# Side-chain replacements in a nanobody directed at the toxin RelE

The surface covered by the nanobody comprised a strand, a loop and a short helix near the target's N-terminus, together with a neighbouring strand and one face of the C-terminal helix. It presented a mixture of aromatic, aliphatic and charged side chains. The target was the addiction module toxin RelE from the Bacteroidota/Chlorobiota group. All structures and effects described here came from calculation, and none was measured in an experiment.

Target sequence: MGHGRKPLYFHPSCEKDYKALSDDVQADAGYNLDLVQQGKAPEVSFGPLHSLGSGVMELRLDEDTDTYRVVYVAKFSEAVFVLDAFKKKSPTGSRFPKNITERIRQRYEQARRMNEQLSK

Starting nanobody sequence: QVQLVESGGGSVQAGGSLRLSCAASGSISSFKTVGWYRQAPGKQRELVAAILLREFIEYADFVKGRFTISRDNAKNTVYLQMNSLKPEDTAVYYCKASKTISLYFVSEDDYWGQGTQVTVSS

Structure prediction before any mutation:
């Protein structure tokens, strides 16, 4: 039914990167983001990224030997925001490079402000 | 339905400037996104610049500070000031207004102008 389903928005800087992922990765991520829009847990591996912002989460997706991360926030009142989407260079490492963590923090703050403007 | 009409295109030598205007038949303040895209012959349409919500501005990487997007809600008009033009800026420039904040996904809530030609000669 879609009742109580939040819209899904991509941070503008992320949307292009998401579209550049393979069709299969986009479909897998899209299915799980739709669950998040409904207030349900993803069916793929996921977890929090507390240091990047309150309520920041990641999806962990695999395609063949490659691994991907889709970073999102679902706690905002108006929408689920996707903040980043990228192929992980080290499939087993948990740490992101500093340039990635810094851009996610910046996009989180921008998404928070976008959410405030959407609520008016 | 809103209608968008672009103007201000034309021919200019490299290093020159043009200001594009996009006049809307209805209120542009009701849209979440207004912006400019361009399409060169044989290429896909690509983002140039957009204003999202009230204050968020996105520029394509190739703009590199040369273009400035703005709008005047009282005149229902969106502008693109283009400075330091290069031959690779030659394209048809399209205005877009949208009820969504998506810049790269196609949406049923997107409205497009007919386009204005910009030609930059070396």
């Amino acid at each position: 039914m879609g009742h109580g389903r939040k819209p899904l928005y991509f941070h503008p800087s992320c949307e292009k990167d998401y579209k550049a992922l393979s069709d299969d990765v986009q479909a897998d991520a899209g299915y799980n983001l739709d669950l998040v829009q409904q207030g349900k847990a993803p069916e793929v591996s996921f977890g929090p990224l507390h240091s990047l912002g309150s309520g920041v989460m990641e999806l962990r997706l695999d395609e063949d030997t490659d691994t991907y991360r889709v970073v999102y926030v679902a706690k905002f009142s108006e929408a689920v925001f996707v903040l980043d989407a990228f192929k992980k260079k080290s499939p087993t490492g948990s740490r992101f490079p500093k340039n990635i963590t810094e851009r996610i923090r910046q996009r989180y703050e921008q998404a928070r402000r976008m959410n405030e403007q959407l609520s008016k | 339905q809103v209608q968008l009409v672009e103007s201000g295109g034309g021919s200019v030598q490299a290093g020159g400037s043009l200001r594009l205007s996009c006049a809307a038949s209805g209120s542009i303040s009701s849209f979440k996104t207004v912006g400019w895209y361009r399409q060169a012959p044989g290429k896909q349409r690509e983002l140039v610049a957009a204003i999202l919500l009230r204050e968020f501005i996105e520029y394509a990487d190739f703009v590199k500070g040369r273009f400035t997007i703005s709008r005047d809600n009282a005149k229902n008009t969106v502008y693109l000031q283009m400075n330091s033009l290069k031959p690779e800026d030659t394209a048809v420039y399209y205005c877009k207004a949208s009820k969504t904040i998506s810049l790269y996904f196609v949406s049923e809530d997107d409205y497009w102008g007919q386009g204005t030609q910009v030609t930059v000669s070396s």

Residues were numbered sequentially along each chain, without an antibody numbering scheme. In the starting model, the nanobody's CDR1 and CDR2 loops lay mainly against the C-terminal helix, while CDR3 covered the N-terminal segment. Each step made one or more replacements in the best design so far, called the reference, and was judged against it.

## CDR2 and the adjoining part of CDR3

The first step, L53A in CDR2, was predicted to diminish binding greatly. The leucine had rested against M114, Q117 and L118 on the target's C-terminal helix, whereas the alanine variant could not be placed on the target with confidence. A methyl group probably left too much of this largely nonpolar patch uncovered. The starting design remained the reference.

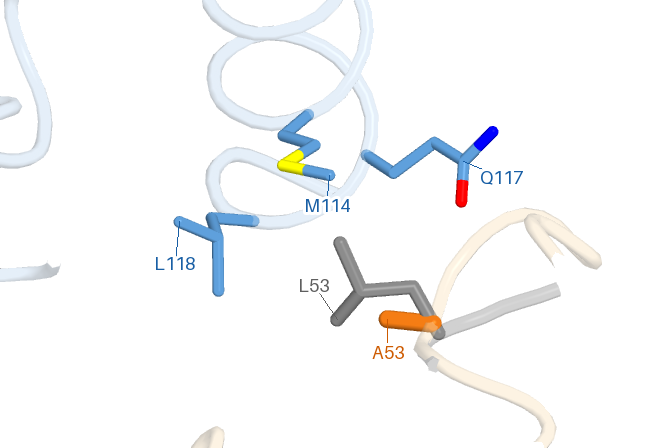
L53A laid onto the reference pose near target M114, Q117 and L118, with the old side chain gray, the new one orange and target residues blue. The close-ups each come from a single predicted structure, whose polar contacts are dashed; the text goes by what most predictions agree on, which may be fewer bonds.

E58F in CDR2 and I101L in CDR3 were made together, and predicted binding was stronger. The glutamate had touched target P12, and the phenylalanine kept that contact while extending to M114. Leucine at binder position 101 lay against target Y9, as isoleucine had. Elsewhere, binder L103 gained contact with target P12 as binder L52 lost it, and binder R54 gave up its packing and backbone hydrogen bond with target Q117. An aromatic ring plausibly suited proline and methionine better than a carboxylate did, but this step could not apportion the gain between the replacements. Both were carried into the new reference.

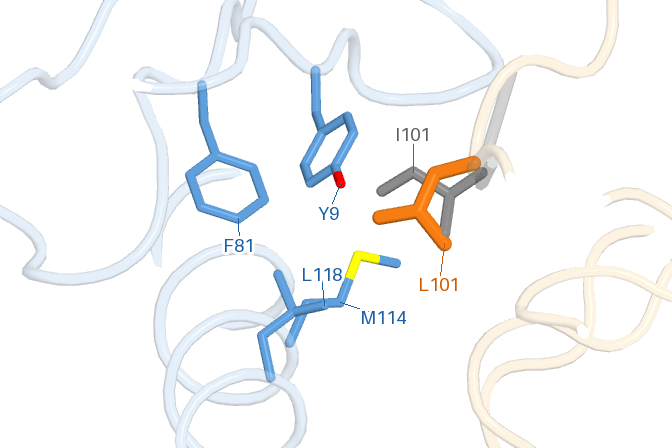
I101L with target Y9, F81, M114 and L118.

The calculation strongly disfavored E55G in CDR2. In the reference, the glutamate lay against target Q117 and formed a hydrogen bond with it; with glycine, no reliable complex emerged. Removing the side chain would eliminate that bond and might also loosen the loop, since glycine allows many backbone conformations. The glutamate was kept.

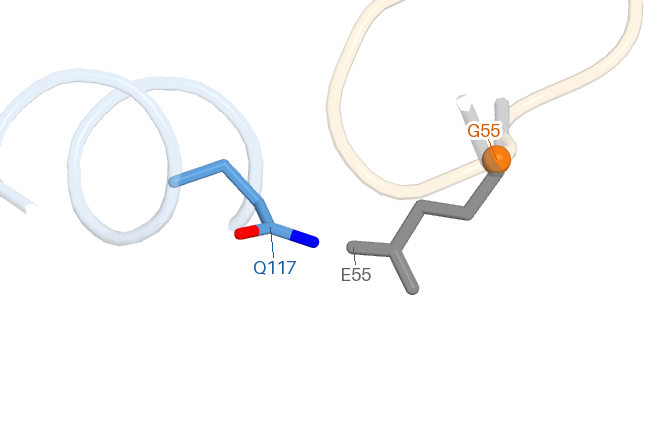
E55G superimposed on the reference pose beside target Q117.

With L53N, predicted binding was far weaker. Leucine had covered target M114, Q117 and L118, but the position of the asparagine variant on the target was uncertain. Asparagine is close to leucine in size, although its amide is costly to bury without hydrogen-bond partners. Together with the alanine result, this suggested that the site needed nonpolar character as well as bulk, and leucine stayed.

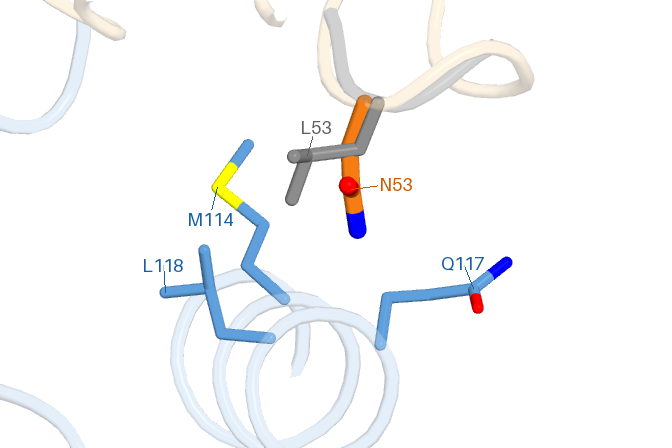
L53N laid onto the reference pose with target M114, Q117 and L118.

L101W in CDR3 was predicted to diminish binding and was not adopted. Where leucine had touched target Y9, tryptophan spread over P7, L8, Y9, A79 and L118. Other binder residues also gained contacts, including a backbone hydrogen bond from L53 to target Q117. However, binder K32 lost target L118, and binder E55 lost its hydrogen bond to target Q117. The large indole may have shifted the neighbouring loops, so that broader contact came with a poorer overall fit.

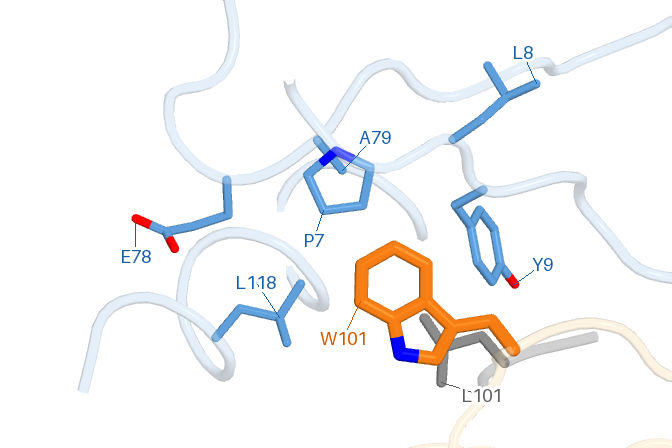
L101W among target P7, L8, Y9, E78, A79 and L118.

The next step combined L53R in CDR2 with F105Y in CDR3 and was strongly disfavored by the calculation. Binder L53 had packed against the C-terminal helix, and F105 had sat among target F10, E15, Y18 and K19. The variant gave no trustworthy arrangement from which to read new contacts. A charge at position 53 was a plausible cause, given the other replacements there, but the effect of the tyrosine hydroxyl could not be separated from it. Neither replacement was kept.

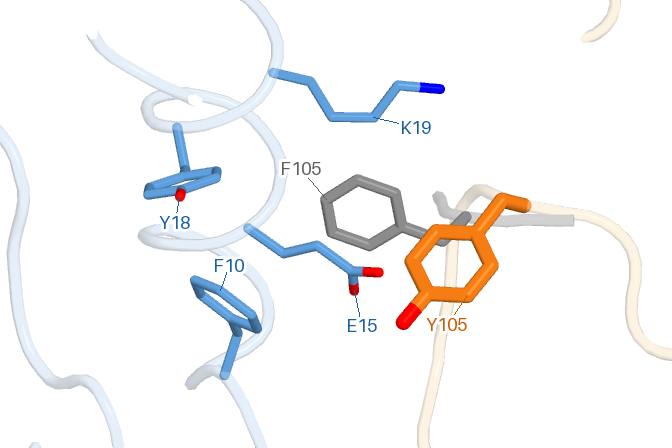
F105Y superimposed on the reference pose with target F10, E15, Y18 and K19.

## CDR1 at the C-terminal helix

K32F in CDR1 was predicted to boost binding. Lysine had leaned on target L118, and phenylalanine did the same, while binder L52 regained its contact with target P12. Because the partner at position 32 was unchanged, the gain may have reflected better-matched chemistry: a phenyl ring can cover a leucine without drawing a charged group away from water. This variant, which also carried E58F and I101L, became the reference.

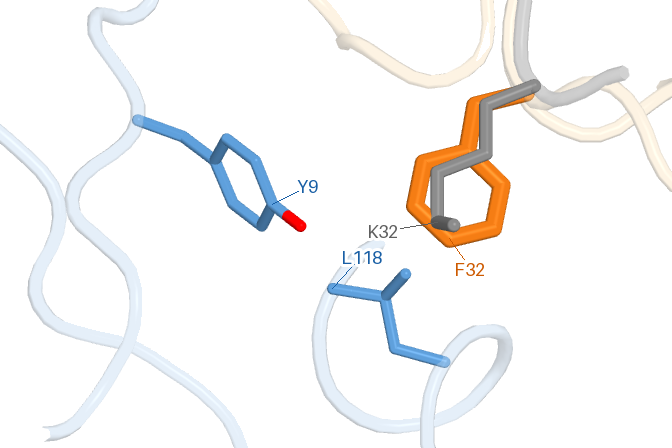
K32F with target Y9 and L118.

## The CDR3 aromatic residues at the N-terminal helix

Predicted binding was much weaker after F105R. The phenylalanine had nestled among target F10, E15, Y18 and K19, with its backbone hydrogen-bonded to E15. Arginine only grazed F10 and E15, and the backbone bond was gone. Despite the nearby glutamate, the site seemed to behave as a nonpolar pocket, formed by aromatic rings and the hydrocarbon stems of charged side chains. The reference was unchanged.

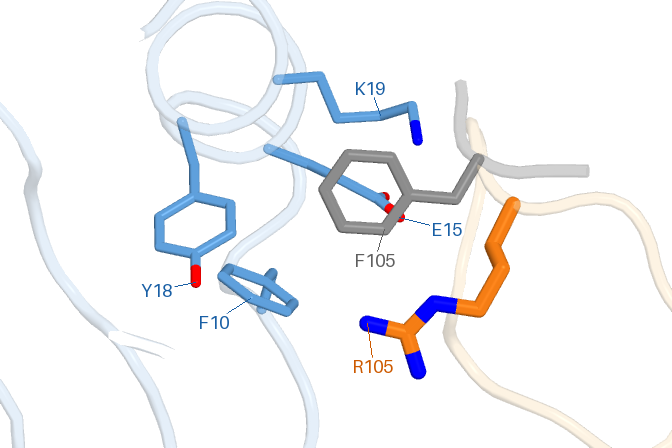
F105R with target F10, E15, Y18 and K19.

F105S, at the same position, was disfavored by the calculation, though less severely than arginine. Serine formed a hydrogen bond to target K19 but lacked the ring's packing and the backbone bond to target E15. The small polar side chain was perhaps easier to accommodate than a long charged one, yet its new bond apparently did not make up for the vacated pocket. Phenylalanine was retained.

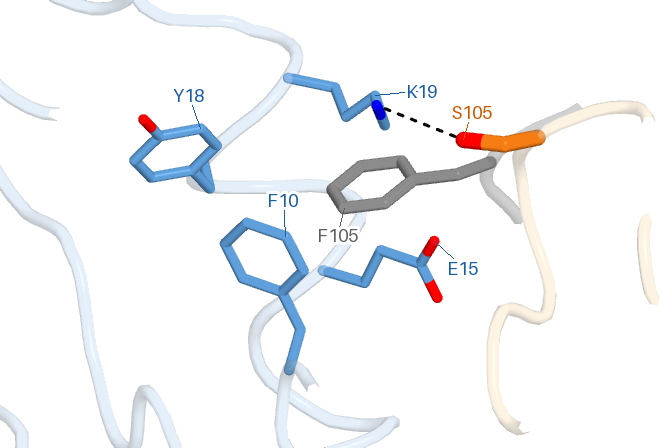
F105S beside target F10, E15, Y18 and K19.

The neighbouring replacement Y104F gave weaker predicted binding and was set aside. Like tyrosine, phenylalanine lay along target E15 and K16 and made a backbone hydrogen bond to E15, and it added a backbone bond to target K19. The contacts therefore did not explain why removing the hydroxyl was costly.

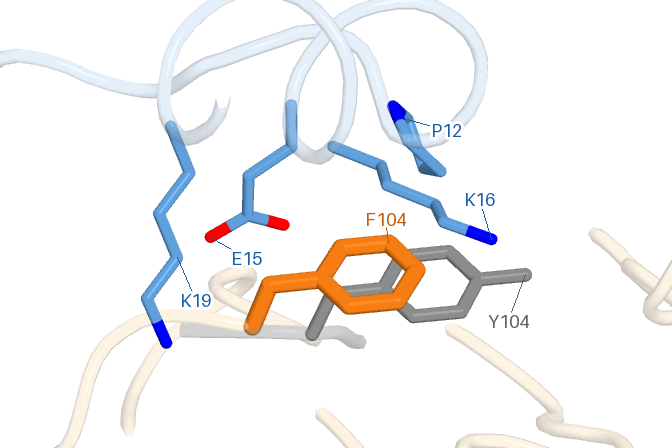
Y104F with target P12, E15, K16 and K19.

Y104D and F105R together were predicted to diminish binding sharply. Aspartate still touched target E15, but it lost the tyrosine's backbone bond to that residue and its packing on target K16, and it brought a negative charge close to the E15 carboxylate. Arginine made no lasting contact in place of the phenylalanine. Charge repulsion may have contributed, although F105R alone had already produced a large predicted loss. The pair was discarded.

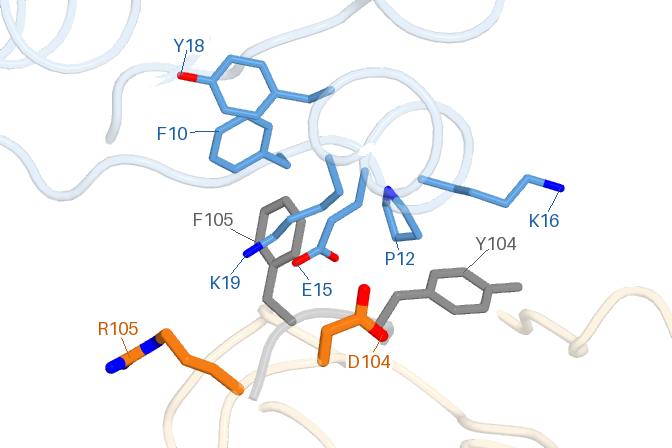
Y104D and F105R with target F10, P12, E15, K16, Y18 and K19.

## CDR2 and CDR3 across the covered surface

Pairing F58E with F105S made predicted binding far weaker. In the reference, binder F58 spanned target H11, P12 and M114. The restored glutamate kept P12 and formed a hydrogen bond to target S13, while serine again exchanged the pocket contacts for a bond to target K19. The loss exceeded that of F105S alone, which suggested that the ring at position 58 contributed in its own right. Both phenylalanines stayed.

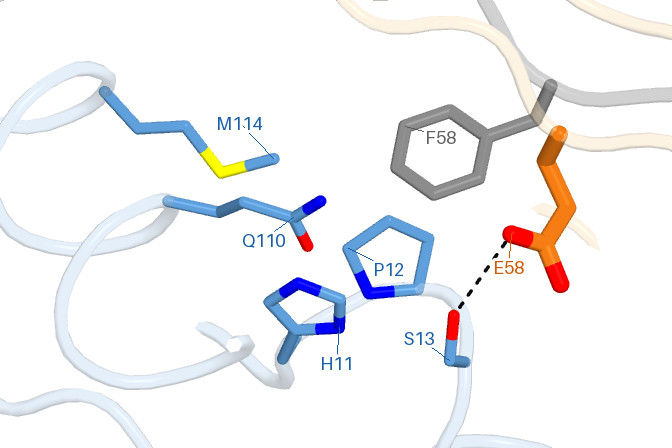
F58E with target H11, P12, S13, Q110 and M114.

The calculation heavily disfavored L101R. Leucine in the current reference sat against target Y9 and F81, both on strands, whereas the arginine variant had no dependable binding geometry. Its charge was probably difficult to bury on this aromatic patch. In view of the tryptophan result, a medium-sized aliphatic side chain appeared to fit best, and leucine was kept.

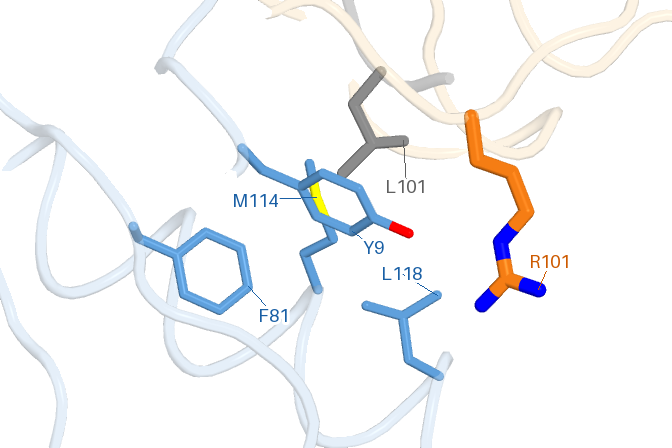
L101R near target Y9, F81, M114 and L118.

For Y104A, predicted binding was far weaker. Alanine still touched target E15 and made backbone hydrogen bonds to E15 and K19, but it did not reach K16 as tyrosine had. Binder F105 also lost its backbone bond to target E15. Since phenylalanine at position 104 had cost less, a ring there may have both covered K16 and steadied the adjacent backbone. Tyrosine remained in the reference.

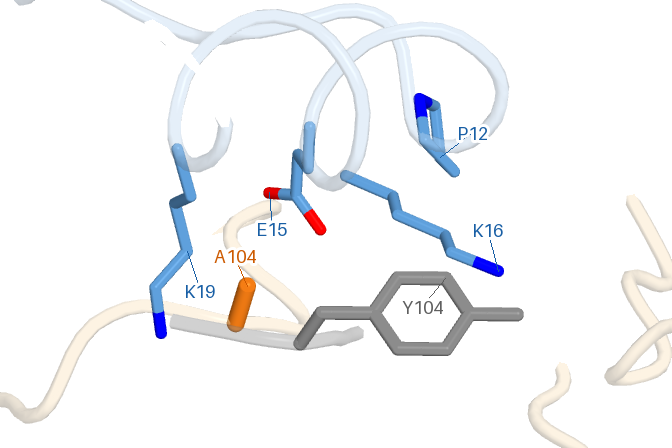
Y104A beside target P12, E15, K16 and K19.

F58E combined with F105R was strongly disfavored by the calculation. Glutamate retained target P12 but not H11 or M114, and arginine touched only F10 of the target pocket. Binder L103 lost target P12, while binder D61 gained a salt bridge to target K16. That ion pair apparently could not offset the missing aromatic packing, and neither replacement was adopted.

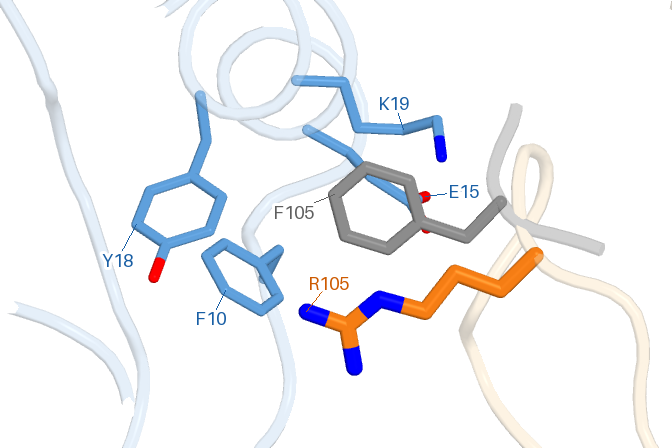
F105R, made alongside F58E, with target F10, E15, Y18 and K19.

L52I in CDR2 with F105H in CDR3 was predicted to diminish binding greatly. Isoleucine preserved the leucine's contact with target P12. Histidine, however, merely brushed target E15 where phenylalanine had filled the pocket, and binder Y104 lost its packing on target K16. The contacts pointed toward the smaller, more polar imidazole as the cause, although neither replacement was tested alone. The reference stood.

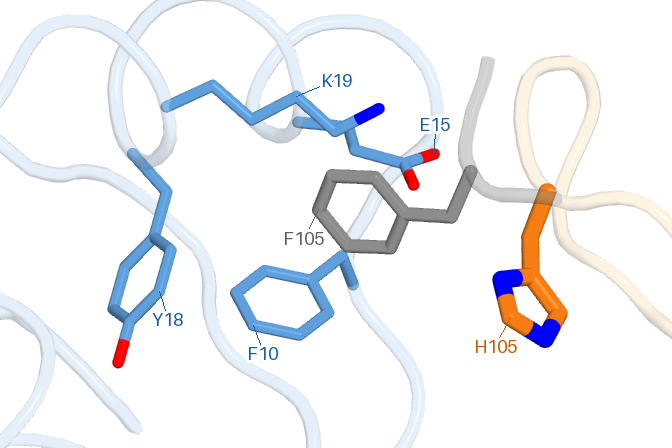
F105H with target F10, E15, Y18 and K19.

With L53A and F58E, both in CDR2, predicted binding was again far weaker. Alanine touched target M114 and Q117 but fell short of L118. Glutamate made only glancing contact with target S13, in place of the ring's packing on H11, P12 and M114. New hydrogen bonds joined binder R54 to the backbone of target Q117, and the backbone of binder Y104 to target K19. They seemingly did not compensate for the lost nonpolar contact, and the variant was dropped.

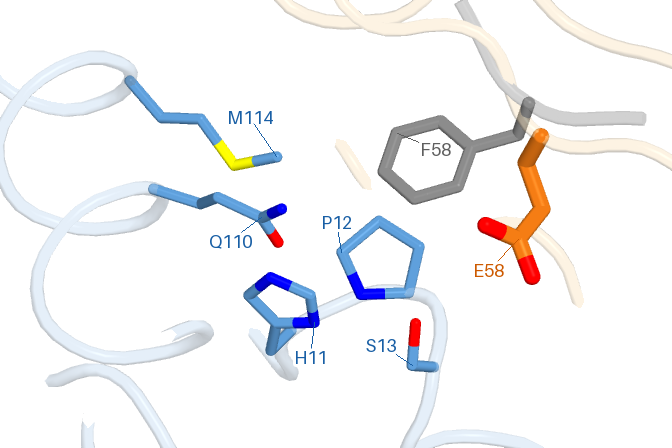
F58E, made alongside L53A, with target H11, P12, S13, Q110 and M114.

## The whole interface

The best design overall carried K32F, E58F and I101L. Its predicted binding was far stronger than that of the starting nanobody, and its interface was modelled with confidence.

Final nanobody sequence: QVQLVESGGGSVQAGGSLRLSCAASGSISSFFTVGWYRQAPGKQRELVAAILLREFIFYADFVKGRFTISRDNAKNTVYLQMNSLKPEDTAVYYCKASKTLSLYFVSEDDYWGQGTQVTVSS

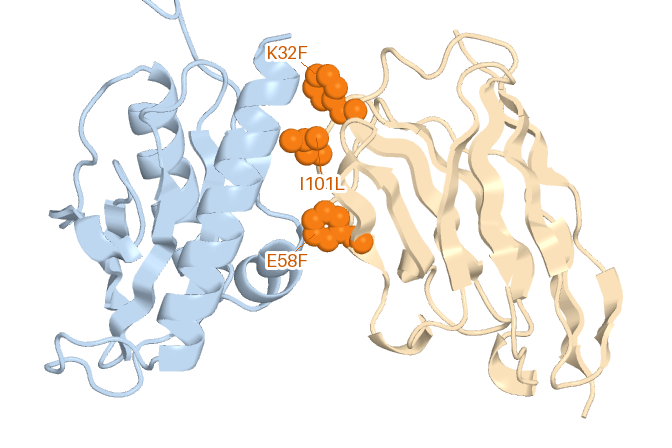
The final complex, with the target pale blue, the nanobody pale orange and the side chains that differ from the start shown as orange spheres.

At the target's N-terminal helix, the predictions favored adjacent aromatic residues in CDR3: phenylalanine at binder position 105 among target F10, E15, Y18 and K19, and tyrosine at 104 along target E15 and K16. Target E15 also anchored this loop through hydrogen bonds with binder S102 and the backbone of residues 103 to 105. On the strands, a medium-sized aliphatic residue at binder position 101, here leucine, suited target Y9 and F81.

At the C-terminal helix, the predictions favored leucine at binder position 53 against target M114, Q117 and L118, phenylalanine at 32 against target L118, and phenylalanine at 58 reaching from target H11 and P12 to M114. Glutamate was preferred to glycine at binder position 55, where in the final model it formed a salt bridge with target R113 and a hydrogen bond with Q117.

The calculations argued against small or polar residues at binder positions 53 and 105, charges on the nonpolar patches, tryptophan at 101, and removal of the ring or even the hydroxyl at 104. On this surface, they generally favored well-fitted nonpolar packing over new hydrogen bonds or salt bridges gained at its expense.